The starting design was a 66-residue minibinder directed against a bacterial 5'-nucleotidase. All structures and outcomes described here were computed from predicted models of the binding interface, and none was measured.

Target sequence: MVKDFVFGVDLDGVCADFYGKMRAVMAEWRGVDVETLTPHVSYGLPEWGLLPNEYGRLHRFAVTQRDLFLSVDPVPGAAQAIRRLGTEGVRIRIITHRLFIRYFHKIAVAQTVDWLDRHGIPYWDLCFMRDKALVDADVYVEDSPENIERLQEAGKVVVAFTNSTNVHMHPGPVLRADNWTSVEEIVRDRYYGWLRKANKKLPEAPGHEPPWPNCRHVS

Starting design: MKEKALEFVQEVLPKWELLSIREKLLSVIFRLRRKDGEEKKVVHYYPTPDADGFELIISPDDGSDN

Computed backbone of the complex, before any changes:
Amino acid sequence: MVKDFVFGVDLDGVCADFYGKMRAVMAEWRGVDVETLTPHVSYGLPEWGLLPNEYGRLHRFAVTQRDLFLSVDPVPGAAQAIRRLGTEGVRIRIITHRLFIRYFHKIAVAQTVDWLDRHGIPYWDLCFMRDKALVDADVYVEDSPENIERLQEAGKVVVAFTNSTNVHMHPGPVLRADNWTSVEEIVRDRYYGWLRKANKKLPEAPGHEPPWPNCRHVS
Amino acid sequence: MKEKALEFVQEVLPKWELLSIREKLLSVIFRLRRKDGEEKKVVHYYPTPDADGFELIISPDDGSDN
Repeated sequence: MVKDFVFGVDLDGVCADFYGKMRAVMAEWRGVDVETLTPHVSYGLPEWGLLPNEYGRLHRFAVTQRDLFLSVDPVPGAAQAIRRLGTEGVRIRIITHRLFIRYFHKIAVAQTVDWLDRHGIPYWDLCFMRDKALVDADVYVEDSPENIERLQEAGKVVVAFTNSTNVHMHPGPVLRADNWTSVEEIVRDRYYGWLRKANKKLPEAPGHEPPWPNCRHVS
Repeated sequence: MKEKALEFVQEVLPKWELLSIREKLLSVIFRLRRKDGEEKKVVHYYPTPDADGFELIISPDDGSDN
């Protein structure tokens, strides 16, 4: 009965620099200098010359042999923005399509859980779902053109997080953010509007980053 | 379905004590507790009863069956 304001957060390409890590793994896998691989890629990485079945093999190698989901660098500002929004009362729902690798679900989930803990990204829910429109949220952030289109077609509010895979979308996304400062602003604005409509008290001091009690390192 | 799902949960969430398991036609629901008293619900969703792939939601335990 009691509703929360839910922020649906993608991981790869949004919180986790998936394409940066895949580029490094691809360079190793082919034995080439990373500078020979364009960072400006599309979904499926065709710019790197992958044959039809090679993407799946590369992805499996990265996850199972190079700990992709555990070792990927966070996108700047993501953890901090999510922590601030969570402290303000936004319910964080992580929605990720990381159960892609058949027979290696344990590895994918374990790496994801450990990665979130390592980088201090809080969450209420963690959802491993292919069709993200089936998991409700008041606003989503996504980078995949397919997911952005699917969510918009389902009548959802989605913020497109800019990267090379979505700069050429046609039609373009309704909402776009180039960085986590912009994501945070968009989400907070919608959250405060939601609070007003629900006759709920606004936070007195927005934008605080709370102490991270389980993190022993300064980022 | 239940036995494999339990093994999965124990391996990926080793700090969480199992409180209960409920097996349904296309899902298995685990209720878990950590030493600090936090409770979580893990739901495995299957497209068919014999599927080897599944979708997964980890959430706070609100007492409901999702």

The design met the target through two elements. Binder strand 4, from Glu55 to Pro60, ran alongside target residues Trp124 to Arg130, with binder Leu56 and Ile58 forming backbone hydrogen bonds to target Phe128 and Leu126, respectively. In binder helix 1, Phe8, Glu11 and Val12 rested against a target helix bearing His105, Lys106, Val109 and Ala110, while binder Glu7 and Glu11 formed salt bridges with target Lys106. Each variant was made from, and compared with, the best design up to that point, termed the baseline.

## Variant 1: L56F

L56F, in binder strand 4, reduced predicted binding. The leucine had lain against target Val109 and Phe128, whereas the phenylalanine variant could not be placed on the target with confidence. The ring may have been too bulky for this junction of helix and strand.

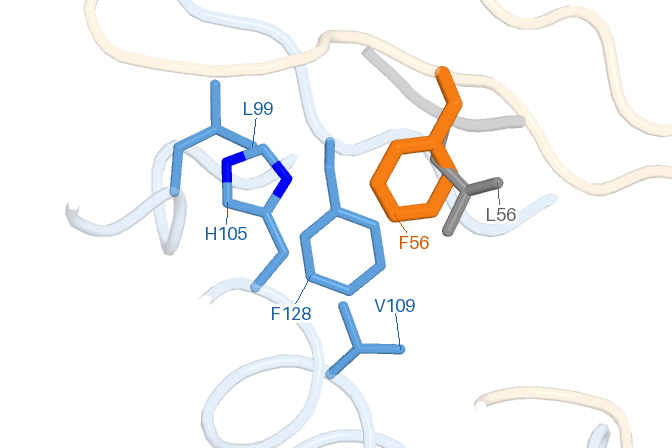
Close-up of L56F with target Leu99, His105, Val109 and Phe128, showing the old side chain in gray, the new one in orange and target residues in blue. Dashes in these pictures mark polar contacts in a single prediction; a bond that most other predictions lack is treated as absent in the text.

## Variant 2: G53S

The loop mutation G53S greatly improved predicted binding and was carried forward. Glycine had only grazed target His105, and serine added just a marginal contact with target Arg102. Elsewhere, binder Asp52 and Phe54 gained packing against target Tyr103 and Leu99, respectively, and binder Asp36 gained a salt bridge to target Arg216. Serine is less flexible than glycine and may have helped by settling the loop.

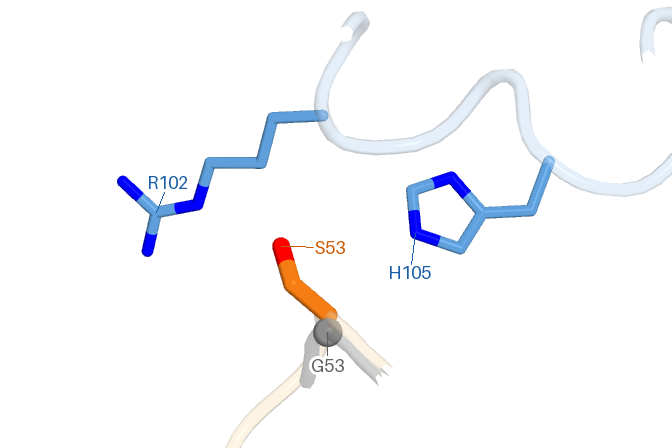
G53S with target Arg102 and His105.

## Variant 3: F8Y and E11Q

With F8Y and E11Q in helix 1, the design was predicted to bind worse. Tyr8 hydrogen-bonded to the backbone of target His105 but lost target Val109, and neutral Gln11 replaced the salt bridge to target Lys106 with a hydrogen bond. Binder Asp36, Asp52 and Phe54 also lost interactions. Either mutation could have been responsible, and neither was kept.

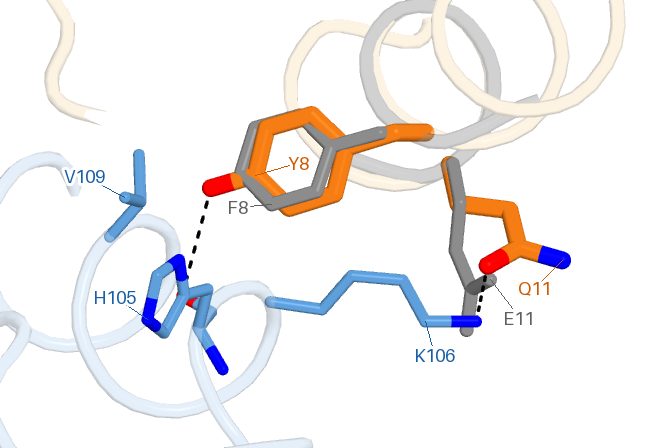
F8Y and E11Q with target His105, Lys106 and Val109.

## Variant 4: L56Y

Predicted binding was sharply reduced by L56Y in strand 4. In place of leucine's fit against target Val109 and Phe128, no reliable binding arrangement emerged. As with phenylalanine, an aromatic ring appeared hard to accommodate.

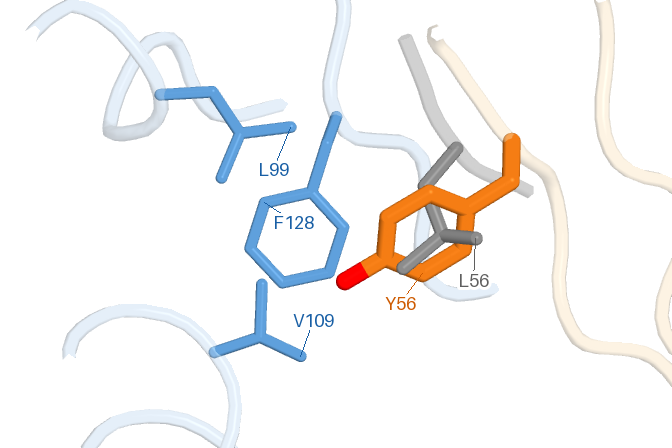
L56Y with target Leu99, Val109 and Phe128.

## Variant 5: P60K

The P60K variant, altered in strand 4, was predicted to bind better and became the baseline. Proline had rested on target Trp124, and lysine kept that contact while adding a backbone hydrogen bond to it. Proline lacks an amide hydrogen, so the benefit plausibly came from longer strand pairing rather than from lysine's charge. Binder Ser59 also gained a hydrogen bond to target Asp125, and binder Asp62 met Trp124, although contacts with target Tyr103 and Arg216 were lost.

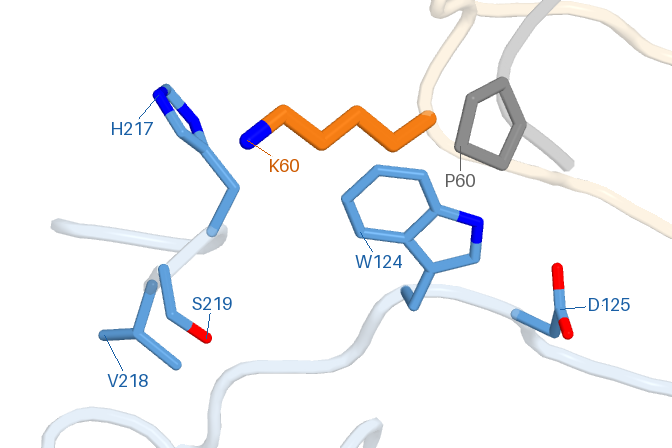
P60K with target Trp124, Asp125 and His217 to Ser219.

## Variant 6: V12T and I57V

Together, V12T in helix 1 and I57V in strand 4 improved predicted binding, and both were retained. Threonine, similar in shape to valine, still contacted target Lys106, Val109 and Ala110. The shorter Val57 kept target Cys127 but no longer reached Met129, and binder Ser59 exchanged its hydrogen bond to target Asp125 for packing. These changes did not explain the gain or single out either mutation.

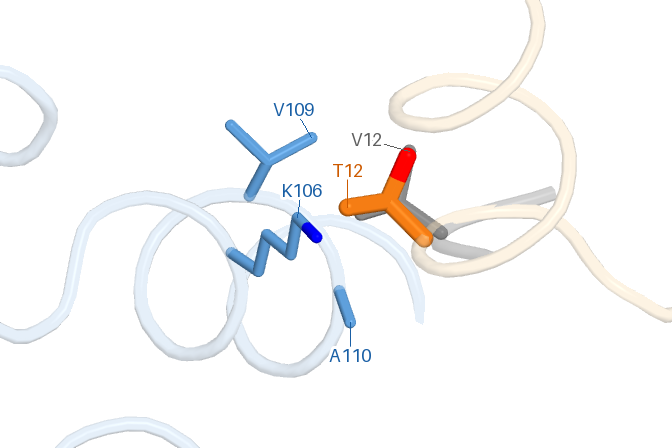
V12T with target Lys106, Val109 and Ala110.

## Variant 7: T12W

T12W in helix 1 strongly reduced predicted binding. Tryptophan still touched target Lys106 and Ala110 but lost Val109, while binder Leu13 and Glu55 parted from target Val113 and Phe100, respectively. The large indole probably kept the two helices from fitting closely.

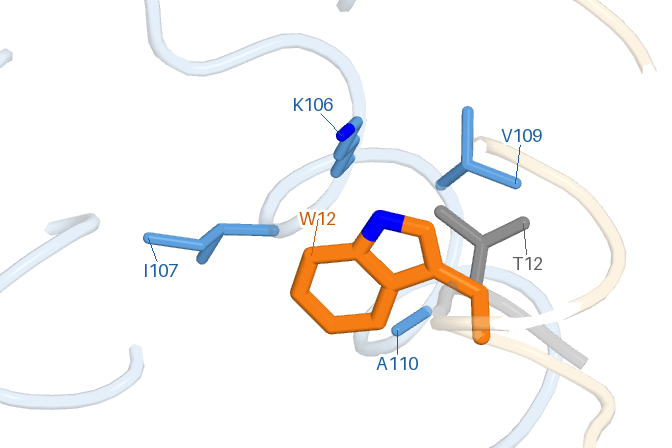
T12W with target Lys106, Ile107, Val109 and Ala110.

## Variant 8: L13N

The design carrying L13N, in the loop after helix 1, was predicted to bind much worse. Leucine had covered target Val113, but asparagine found no stable partner. Binder Thr12 lost target Ala110, binder Glu55 lost target Phe100, and a salt bridge from binder Arg34 to target Asp117 disappeared. A polar amide was presumably a poor match for the hydrophobic valine.

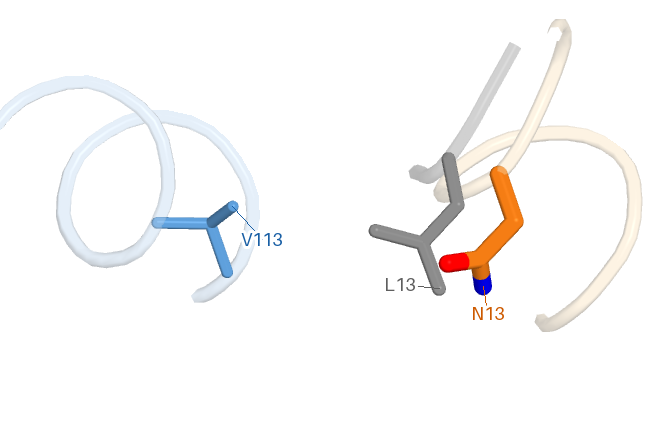
L13N with target Val113.

## Variant 9: L56Y

Introduced into the updated baseline, L56Y greatly reduced predicted binding. This time the tyrosine could be placed, retaining leucine's contacts with target Val109 and Phe128 and also reaching Leu99. However, binder Thr12 and Glu55 lost target Ala110 and Phe100, respectively, and binder Ser59 traded packing on target Asp125 for a hydrogen bond. Making room for the ring seemed to disturb the surrounding interface.

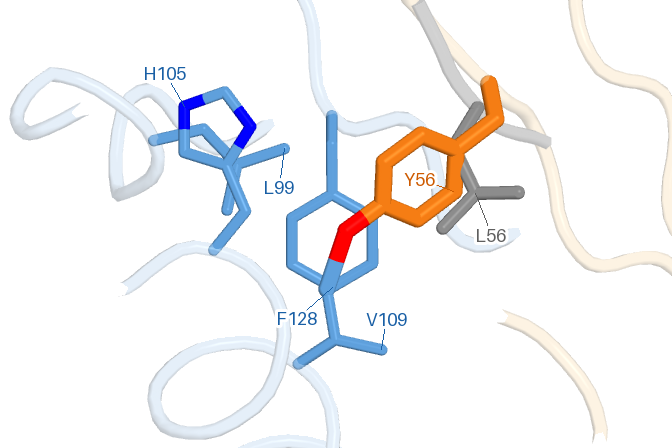
L56Y with target Leu99, His105, Val109 and Phe128.

## Variant 10: I58T

With I58T in strand 4, predicted binding was severely reduced. Isoleucine had both packed against target Leu126 and paired with its backbone, whereas the variant's position on the target was uncertain. Threonine can form the same backbone bonds, which pointed to the lost hydrophobic bulk as the likely cause.

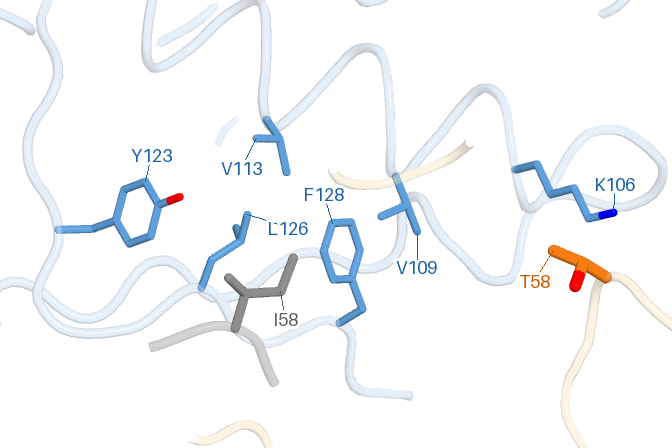
I58T, laid onto the earlier design's pose, with target Val109, Val113, Tyr123, Leu126 and Phe128.

## Variant 11: K15Y

K15Y left predicted binding essentially unchanged and was not adopted. Neither lysine nor tyrosine at this binder loop position made lasting contact with the target, which may be why so different a side chain was tolerated.

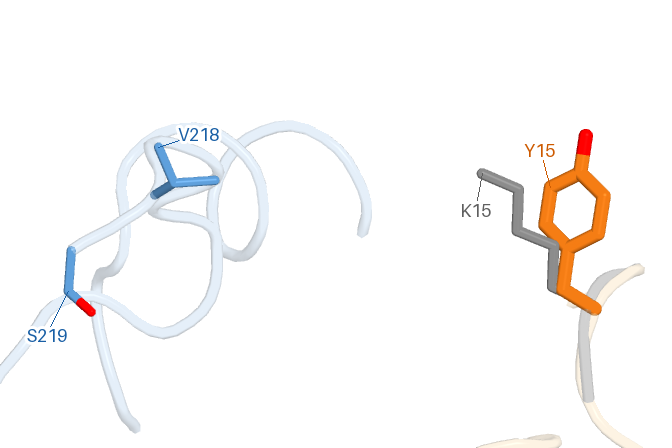
K15Y with target Val218 and Ser219.

## Variant 12: T12V and E55D

When T12V in helix 1 was combined with E55D in strand 4, predicted binding was about the same, and the baseline stood. Valine touched the same target residues as threonine. The shorter Asp55 lost target Phe100 but preserved the contact with Met129 and the hydrogen bond to the Arg130 backbone. Both conservative exchanges appeared acceptable, although opposing effects could not be excluded.

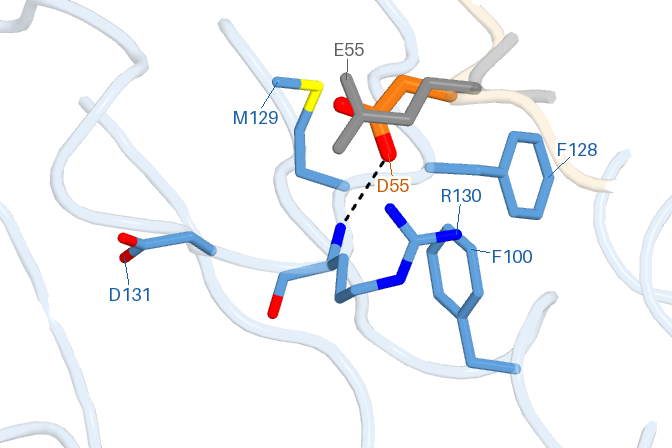
E55D with target Phe100, Met129 and Arg130.

## Variant 13: L56I

The strand 4 variant L56I was predicted to bind about as well as the baseline, and leucine was kept. Isoleucine maintained both packing and backbone pairing with target Phe128, while exchanging target Val109 for Leu99. Set against the aromatic replacements, this suggested a site suited to an aliphatic side chain of leucine's size.

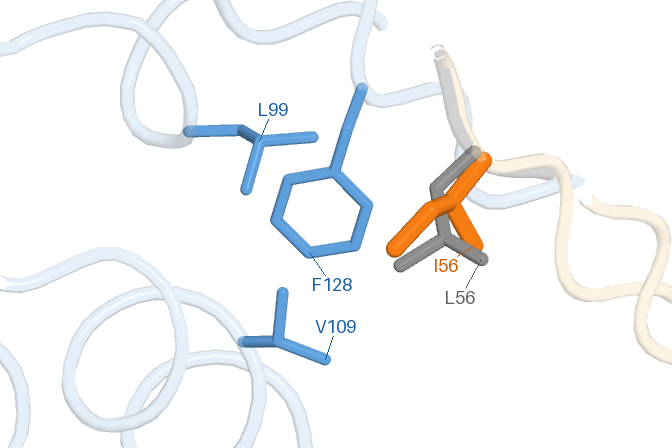
L56I with target Leu99, Val109 and Phe128.

## Variant 14: F8E

F8E in helix 1 reduced predicted binding. Glutamate stayed against target His105 and Lys106 and hydrogen-bonded to the histidine, but it lost phenylalanine's contact with Val109. Binder Thr12 also separated from target Ala110. The new polar bond apparently did not make up for the missing nonpolar surface.

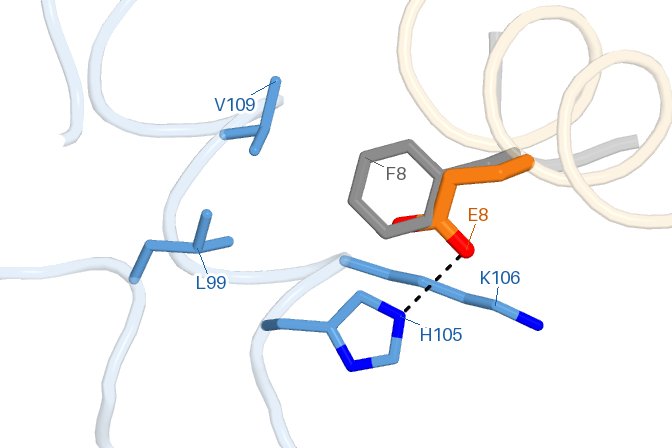
F8E with target Leu99, His105, Lys106 and Val109.

## Variant 15: F54M

After the mutation F54M, in the loop preceding strand 4, the design was predicted to bind far worse. Phenylalanine had sat against target Leu99, whereas methionine lay against target His105. Binder Glu7 gained a salt bridge to target Lys106, but binder Thr12, Arg34 and Leu56 lost target Ala110, Asp117 and Val109, respectively. The rigid ring may have anchored the binder in a way that flexible methionine could not.

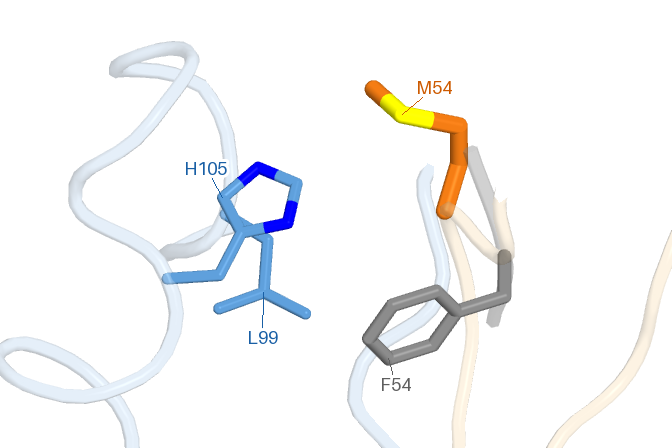
F54M with target Leu99 and His105.

## Variant 16: F8Y

On its own, F8Y in helix 1 reduced predicted binding. Tyrosine preserved phenylalanine's packing against target His105, Lys106 and Val109 and added hydrogen bonds to the histidine's backbone and side chain, so the contacts did not account for the decline. One possibility was the cost of removing water from the hydroxyl group. F8Y may therefore have contributed to the outcome of variant 3, while the effect of E11Q remained unresolved.

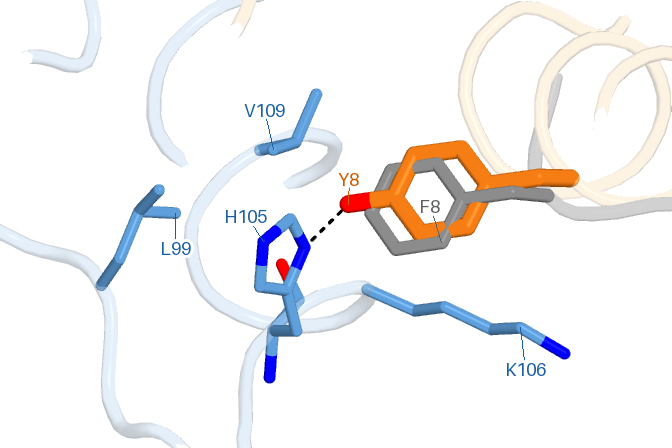
F8Y with target Leu99, His105, Lys106 and Val109.

## Final design and target preferences

The best design was variant 6, which carried V12T, G53S, I57V and P60K. It was predicted to bind far better than the starting design, with a confidently modelled interface.

Final sequence: MKEKALEFVQETLPKWELLSIREKLLSVIFRLRRKDGEEKKVVHYYPTPDADSFELVISKDDGSDN

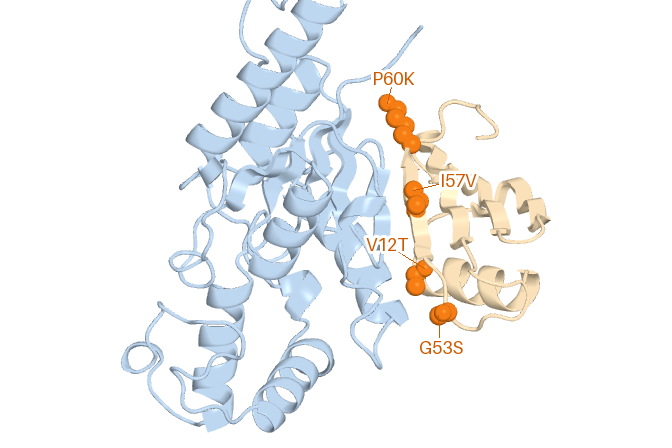
The whole final complex, with the target in pale blue, the binder in pale orange and the side chains changed by V12T, G53S, I57V and P60K as orange spheres.

The predictions favored a binder strand whose positions 56, 58 and 60 paired with the backbone of target Phe128, Leu126 and Trp124. Along it, they preferred leucine or isoleucine at 56, hydrophobic isoleucine at 58, and lysine over proline at 60, probably for its backbone amide. In the preceding loop, they favored serine over glycine at 53 and aromatic Phe54 against target Leu99.

Facing the target helix, the preferred binder residues were phenylalanine at 8, compact threonine or valine at 12, and hydrophobic leucine at 13. Salt bridges from binder Glu11 and Arg34 to target Lys106 and Asp117 accompanied this packing, although neither was tested alone. The predictions disfavored aromatic rings at 56, tryptophan at 12, methionine at 54 and more polar side chains at 8, 13 and 58, even where a replacement added hydrogen bonds.